# Fitting an antibody to a hydrophobic patch among charged residues

The site considered here, on a polymerase nucleotidyl transferase domain-containing protein from candidate-phyla bacteria, mixes leucine, isoleucine and phenylalanine with acidic and basic residues. A binder must cover nonpolar surface while accommodating charges that are costly to remove from water.

Target sequence: MIRVILTQLTKEKGIKIDDICDQNGISYLGLFGSVARGEENGESDIDLLVKFDEKSKIGLFELDKIQRELEMRFGRKVDLVTKMNKYIKPEVVADIRTLYEK

Starting antibody Fv: VH: EVQLLESGGGLVQPGGSLRLSCAASGFTFSSSSMSWVRQAPGKGLEWVSAIDAGDGRTYYADSVKGRFTISRDNSKNTLYLQMNSLRAEDTAVYYCARYLYPGTSTFDLWGRGTLVTVSS VL: QSVLTQPPSVSAAPGQKVTISCSGSSSTFGIFSVSWYQQLPGTAPKLLIYDNNKRASGIPDRFSGSKSGTSATLGITGLQTGDEADYYCGTLDINKKEYVFGGGTKLTVL

The two are predicted to dock like this:
């Protein structure tokens, strides 16, 4: 099992996303799911929880561009969501890793 | 006068194909992102497809993905929707719509619609 | 089975006020703005409100919009018989990655 994504998210070694977040009014980006738990198999999708500034004007075209740029940086498919289901087990919520917070 | 005018609707059998056209006038068509929105008889509005004026990327509702293709010809000020493998549930009035501005979820100009009926 | 839920109908007398609700979710109104459309009988939709509370060009100020949390509201004051129409809310759904509309609300002016 490859843990490359977690290692590559360090400030010193890896994937830079702060510019994407700053440029698009993202206030929070959190990693969850199998990659956040270290269970990914090198082909797993990257599950991201996203929040935007109140003033952001994001439509379908901008959301698609954000998703594509993140996919280029991670080298994998990215799934963006805005809320986790309230019935998700507490251990899944505790596995969220903050990647960006304004 | 700023307007959109759809054409190409009609009666078609399931599995058939139709190509819709939308003629634009009175505004700079090449700078406008465009969409198709449909309305089944007696039902509400359903977004179908969009094309970004900026980079030309196309987007589709899951219900039509792989069957419908949106395109445009800026030299003719015309938007198209190629509809293949038509199903009864595709029966609707199809509207051509213009985005108010890039990055918005808002349609500020609508055509009068063209009826597509998919029936045996 | 709209992602956005609207009451099927509302009614009020001429000169009165009505509000039309639109219930969304965190995947819609938790991020994205609402737009509102009027569809008079037998015609195409027309934009009323965009960016939650901004009136489209030519729309009188008796039409208003708001969004709070996962809910949006269209307000119409000074009702006229010409306001009798179907009204739709619209927004983007991040999970579907589609623009979505409410099921529509028929306004009757009695």

All structures and binding outcomes are computed, and none has been tested experimentally. Numbering is sequential along each chain; antibody residues are marked VH or VL, and unmarked residues belong to the target.

Initially, VH Ser33, Ala50, Asp52, Tyr59 and Tyr99 surround the target's Phe61. The neighbouring Leu60 meets VH Trp47 and Tyr59, and VL Leu92 and Tyr99. Each round edits the current lead, and its edits are carried forward only if predicted binding improves.

## Round 1

From what the model says, combining VH aspartate 55 to arginine, VL serine 26 to histidine and VL aspartate 51 to threonine likely diminishes binding. VH Arg55 gives up a salt bridge to Arg68, and VL Thr51 loses a glancing contact with Lys57. VL His26 still rests against Lys83, while VL Lys97 gains a hydrogen bond to Gln67. The lost charge pair is a plausible cause, though it is not isolated.

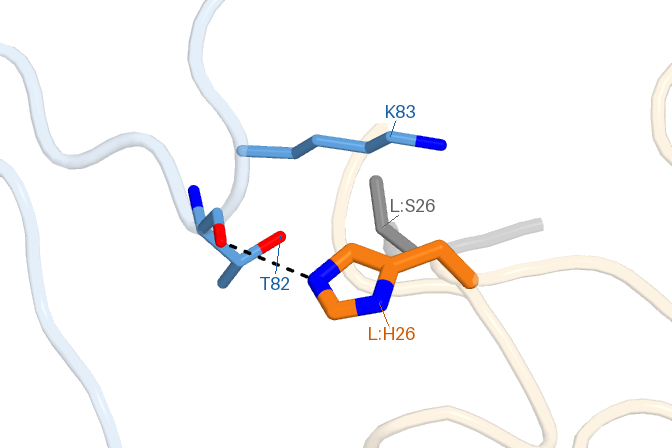
VL serine 26 to histidine, with the old side chain gray, the new one orange, and target Thr82 and Lys83 blue. Here and below, any dashes link polar atoms that lie close in one sampled model; a bond that most other predictions lack is treated as absent in the text.

## Round 2

With VH serine 33 to tryptophan, VH proline 102 to tyrosine and VL leucine 92 to valine, predicted engagement of the target wanes sharply. The original residues meet Phe61, graze Glu62, and cover Gly59 and Leu60, respectively. The variant cannot be placed reliably, so crowding at Phe61 and poorer coverage of Leu60 remain conjectures.

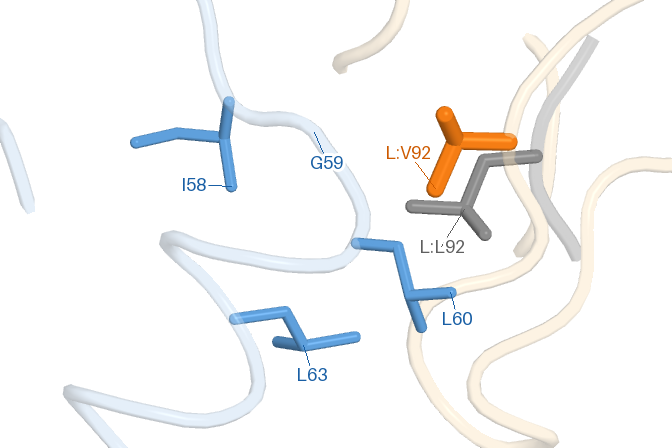
VL leucine 92 to valine, overlaid on the earlier pose, with target Ile58, Gly59, Leu60 and Leu63.

## Round 3

The thing to know about VH aspartate 52 to asparagine is that it strengthens the predicted interaction. Contact with Phe61 survives, although a salt bridge to Lys65 disappears. A neutral amide may be cheaper to bury beside an aromatic ring than a similarly sized carboxylate. This variant becomes the current lead.

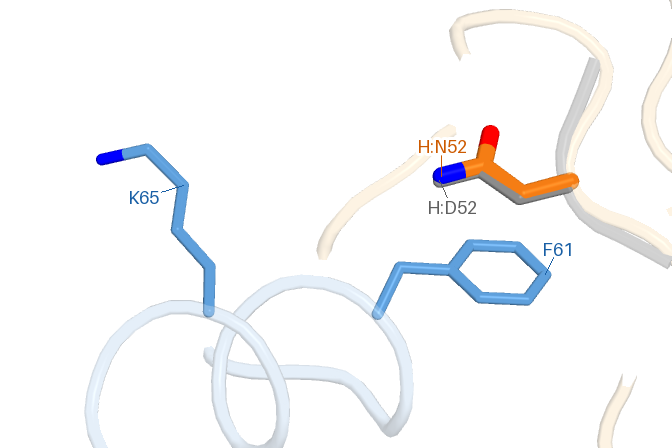
VH aspartate 52 to asparagine, with target Phe61 and Lys65.

## Round 4

According to the model, VH proline 102 to arginine with VL isoleucine 94 to methionine likely has no effect on binding. VH Arg102 only grazes Glu62 and forms no salt bridge. VL Met94 keeps Leu63 and Thr82 and also reaches Leu80, without evident benefit.

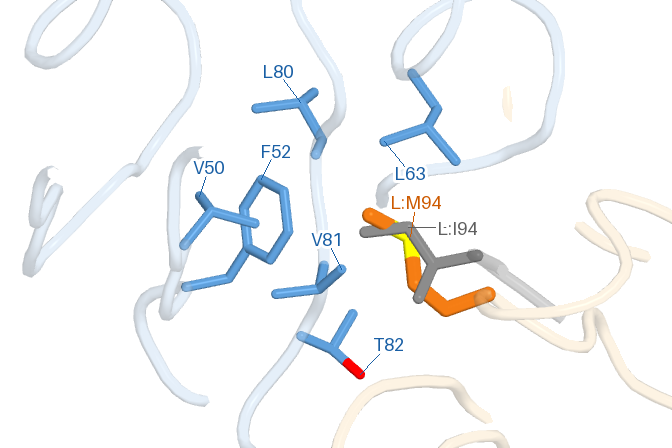
VL isoleucine 94 to methionine, with target Val50, Phe52, Leu63, Leu80, Val81 and Thr82.

## Round 5

After VH alanine 50 to serine, modelled engagement persists essentially unchanged. Both small residues lie against Phe61, suggesting that there is room for a hydroxyl but little use for it.

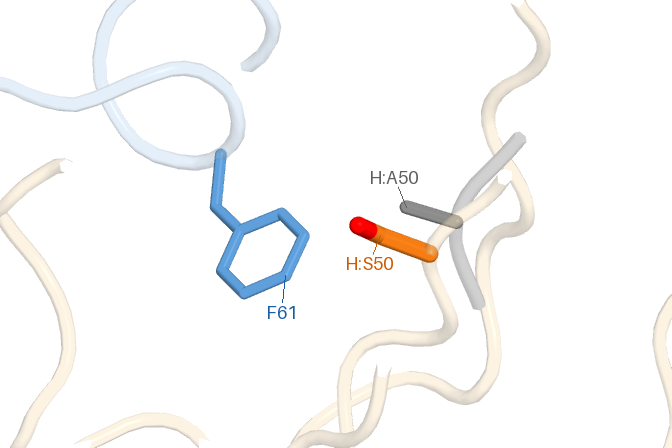
VH alanine 50 to serine, with target Phe61.

## Round 6

Pairing VL serine 26 to glutamate with VL asparagine 95 to serine leaves the predicted interaction much as it was. VL Glu26 retains a backbone hydrogen bond to Thr82 and adds a salt bridge to Lys83, while VL position 95 has no lasting contact in either form. The new attraction may merely repay the cost of displacing water.

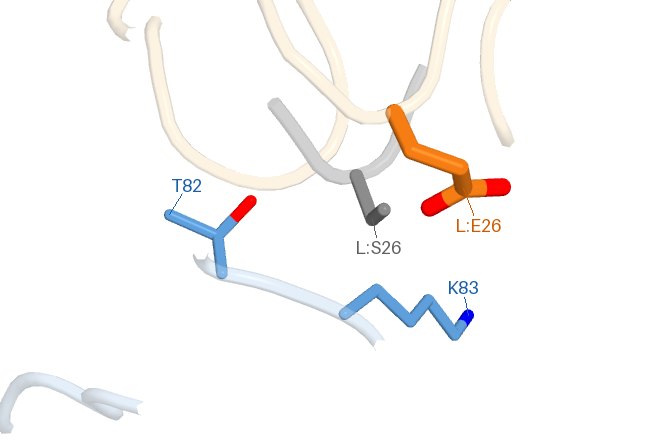
VL serine 26 to glutamate, with target Thr82 and Lys83.

## Round 7

The model indicates that VL isoleucine 31 to serine with VL isoleucine 94 to leucine likely enhances binding. The smaller VL Ser31 largely withdraws from Phe52 and Thr82, while VL Leu94 keeps Leu63 and Thr82 and adds Val81. VL Phe32 now reaches Phe52, and VL Leu92 reaches Leu63. The two loops appear to settle better onto the nonpolar surface, though neither edit can be credited alone. Both enter the current lead.

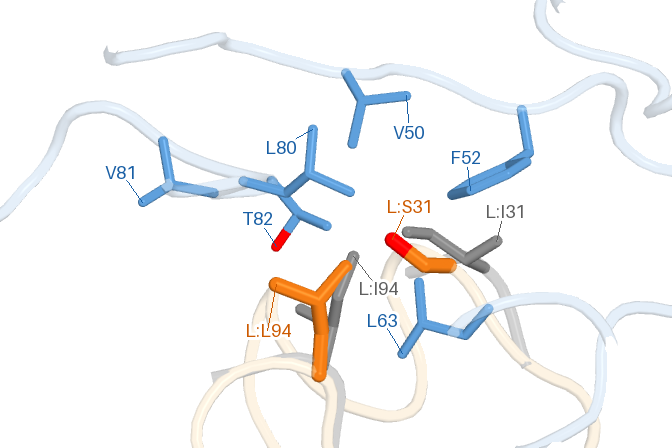
VL isoleucine 94 to leucine and isoleucine 31 to serine, with target Val50, Phe52, Leu63, Leu80, Val81 and Thr82.

## Round 8

With VH arginine 57 to asparagine and VL serine 26 to glycine, computed engagement wanes. VH Arg57 lies against Arg68 despite their like charges, whereas asparagine only skims Asp64 and Arg68. VL Gly26 bonds to Thr82 through its backbone, replacing the serine's hydrogen bond; VL Ser27 loses its bond to Thr82, and VL Phe32 gains contact there. Lost packing or hydrogen bonding may outweigh any relief of repulsion.

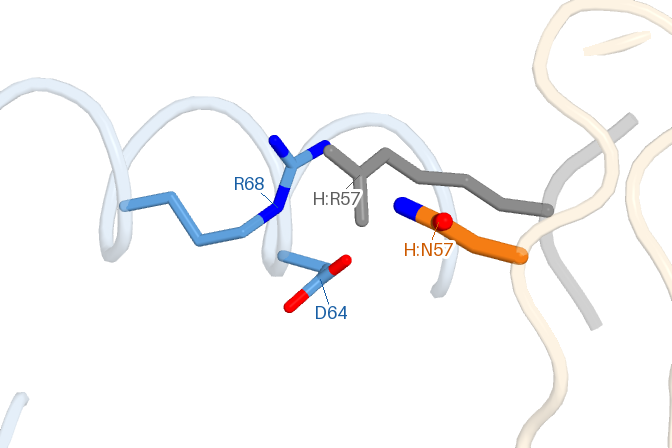
VH arginine 57 to asparagine, with target Asp64 and Arg68.

## Round 9

VL serine 26 to phenylalanine leaves the expected strength of the interaction about the same. The new residue meets Lys83 and bonds to Thr82 through its backbone, but VL Ser27 releases Thr82 and VL Leu92 leaves Leu63. Gains and losses may cancel.

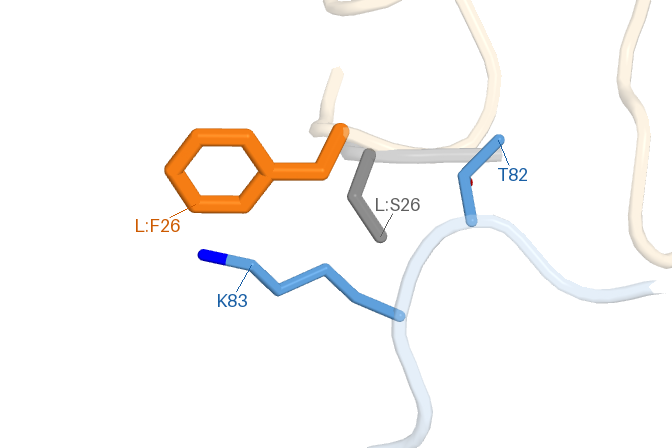
VL serine 26 to phenylalanine, with target Thr82 and Lys83.

## Round 10

From what the model says, VH glycine 103 to asparagine likely has no effect on binding. Either residue only brushes Lys57, Ile58, Gly59 and Glu62, so the amide added to CDR-H3 apparently finds no partner.

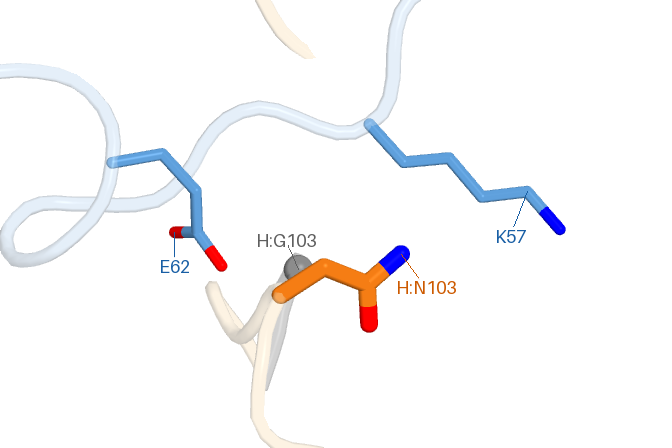
VH glycine 103 to asparagine, with target Lys57 and Glu62.

## Round 11

Following VH asparagine 52 to methionine, predicted engagement falls steeply. Both residues contact Phe61, so the contacts alone do not explain the loss. Alongside the aspartate result, it suggests that this CDR-H2 position prefers a compact, neutral, polar side chain.

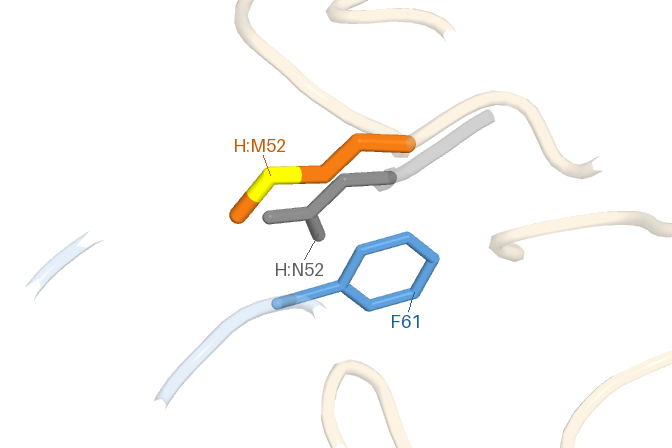
VH asparagine 52 to methionine, with target Phe61.

## Round 12

Together, VH glycine 54 to glutamate, VH tyrosine 99 to isoleucine and VL serine 33 to lysine strengthen the modelled interaction. VH Glu54 makes no persistent contact, and VH Ile99 takes over the tyrosine's packing against Phe61. VL Lys33 newly hydrogen-bonds to the backbone of target Glu54, and the backbone of VH Gly103 pairs with that of Ile58. These bonds may underlie the gain, but the contributions are inseparable. All three edits join the current lead.

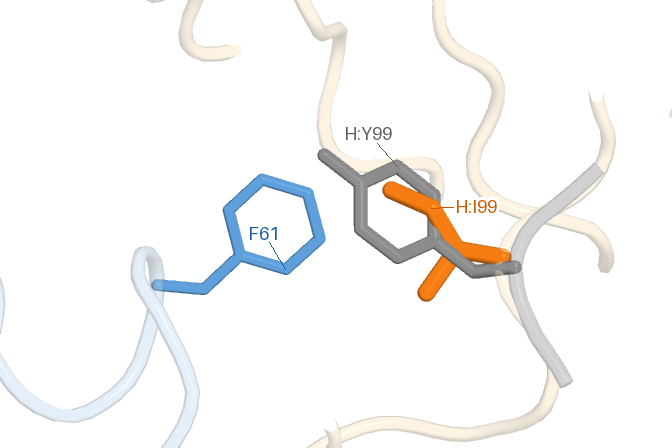
VH tyrosine 99 to isoleucine, with target Phe61.

## Round 13

In the model, combining VL serine 26 to valine, VL leucine 92 to glutamate and VL leucine 94 to tyrosine likely diminishes binding severely. In the current lead, the serine bonds to Thr82 and the leucines cover a surface that includes Leu60, Leu63, Leu80 and Val81. No dependable arrangement emerges for the variant, but burying a charge or forcing in a large ring could each disrupt this region.

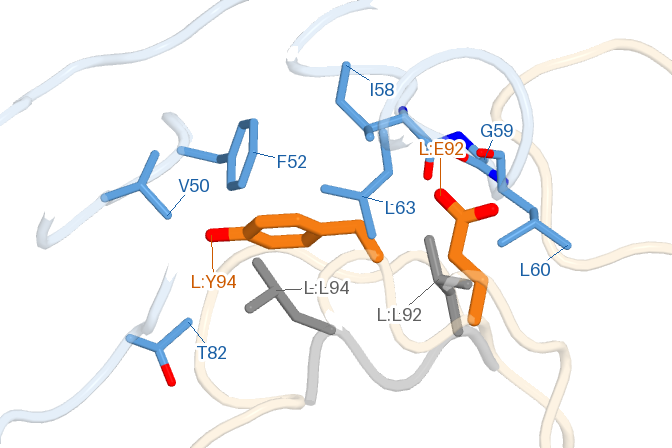
VL leucine 94 to tyrosine and leucine 92 to glutamate, overlaid on the earlier pose, with target Val50, Phe52, Ile58, Gly59, Leu60, Leu63 and Thr82.

## Round 14

With VH tyrosine 59 to tryptophan, VL leucine 92 to tyrosine and VL glutamate 98 to phenylalanine, predicted engagement wanes greatly. VH Trp59 preserves packing but loses the hydrogen bond to Asp64. VL Tyr92 leaves Gly59, and VL Phe98 loses a faint contact with Leu60.

Elsewhere, VH Trp47 separates from Leu60, and hydrogen bonds to Ile58 and Thr82 disappear. VH Glu54 and VH Asp55 gain salt bridges to Lys65 and Arg68, respectively, although VH Asp55 also approaches the like-charged Asp64. Such scattered changes suggest that the added bulk shifts the interface.

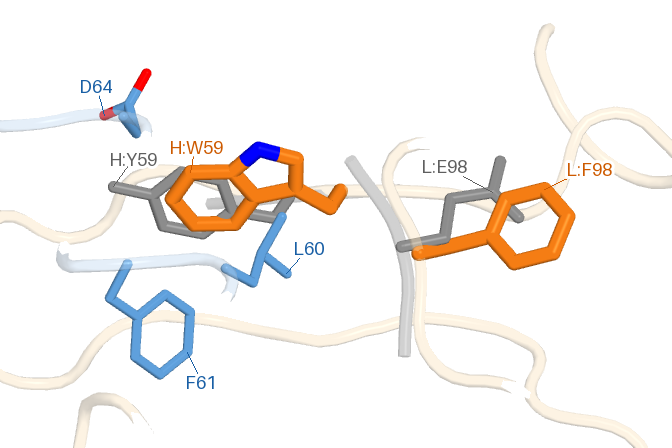
VH tyrosine 59 to tryptophan and VL glutamate 98 to phenylalanine, with target Leu60, Phe61 and Asp64.

## Round 15

The thing to know about VH threonine 104 to serine is that it leaves predicted binding about level. Either residue just grazes Gly59. VH Tyr101 gains contact with Lys57, VL Asp51 forms a salt bridge to that lysine, and VH Gly103 makes a backbone hydrogen bond with Gly59. These additions bring no clear advantage, and the current lead stands.

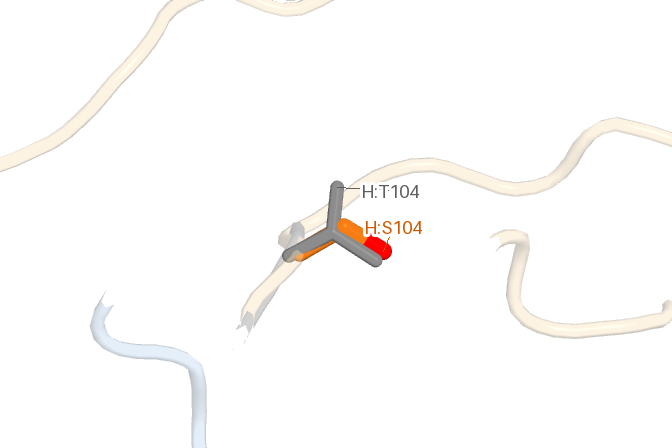
Close-up of VH threonine 104 to serine.

## Round 16

By the model's account, VH isoleucine 51 to alanine with VL glutamate 98 to alanine likely has no effect on binding. Before and after, these positions scarcely reach Phe61 and Leu60, respectively, so their side chains probably contribute little.

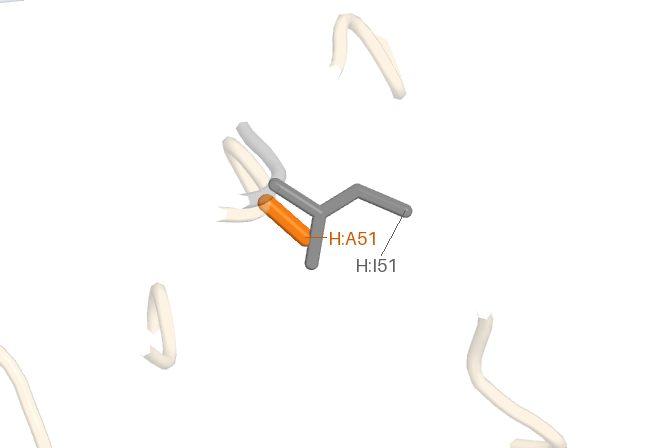
Close-up of VH isoleucine 51 to alanine.

## Round 17

When VH threonine 104 to serine accompanies VL phenylalanine 29 to isoleucine, predicted engagement intensifies. VH Ser104 still only grazes Gly59, and the contacts gained in round 15 return, while VL Leu94 releases Val81 and Thr82. Because the serine edit alone is neutral, VL Ile29 appears to matter, by itself or in combination. Neither residue at VL position 29 holds the target, so the contacts leave the mechanism unexplained. Both edits are kept.

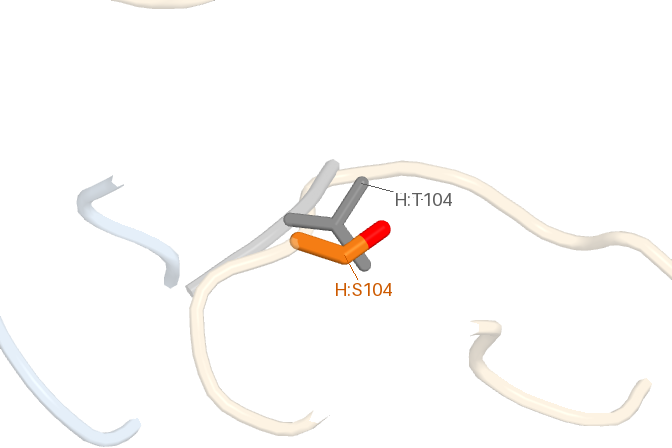
Close-up of VH threonine 104 to serine.

## What the target asks of a binder

The round 17 variant is the best overall, with a confidently modelled interface and far better predicted binding than the start. It carries VH Asn52, Glu54, Ile99 and Ser104, and VL Ile29, Ser31, Lys33 and Leu94.

Final sequence: VH: EVQLLESGGGLVQPGGSLRLSCAASGFTFSSSSMSWVRQAPGKGLEWVSAINAEDGRTYYADSVKGRFTISRDNSKNTLYLQMNSLRAEDTAVYYCARILYPGSSTFDLWGRGTLVTVSS VL: QSVLTQPPSVSAAPGQKVTISCSGSSSTIGSFKVSWYQQLPGTAPKLLIYDNNKRASGIPDRFSGSKSGTSATLGITGLQTGDEADYYCGTLDLNKKEYVFGGGTKLTVL

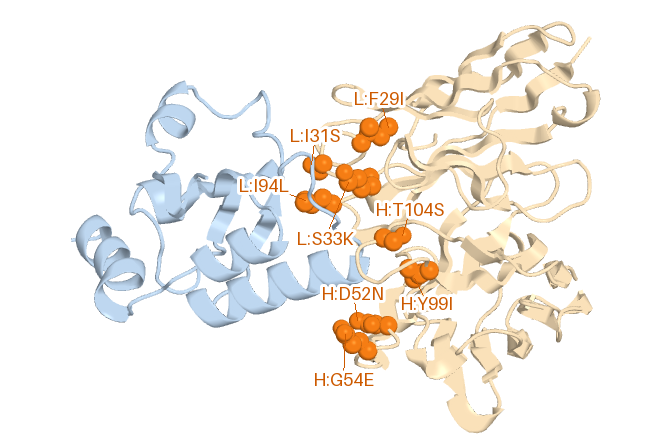
The final complex, with the target pale blue, the binder pale orange, and side chains that differ from the start as orange spheres.

The predictions favor a close fit around the target's helical Leu60, Phe61 and Leu63. Phe61 is served by small residues at VH 33 and 50, a neutral amide at VH 52, and a hydrophobic side chain at VH 99. VH Trp47, VH Tyr59 and VL Tyr99 enclose Leu60, with VH Tyr59 also hydrogen-bonding to Asp64. Leucines at VL 92 and 94 cover Leu63, and VL Phe32 extends the packing to Phe52 and Ile58.

At the rim, the favored designs retain VH Arg57 against Arg68 and hydrogen-bond to the target's Glu54 backbone, Gly59 and Thr82. VL position 26 tolerates varied side chains, and extra salt bridges do not reliably help. The predictions disfavor aspartate and especially methionine at VH 52. Less certainly, because those edits come in groups, they argue against larger rings around Leu60 and Phe61, and against shortening, charging or enlarging VL Leu92.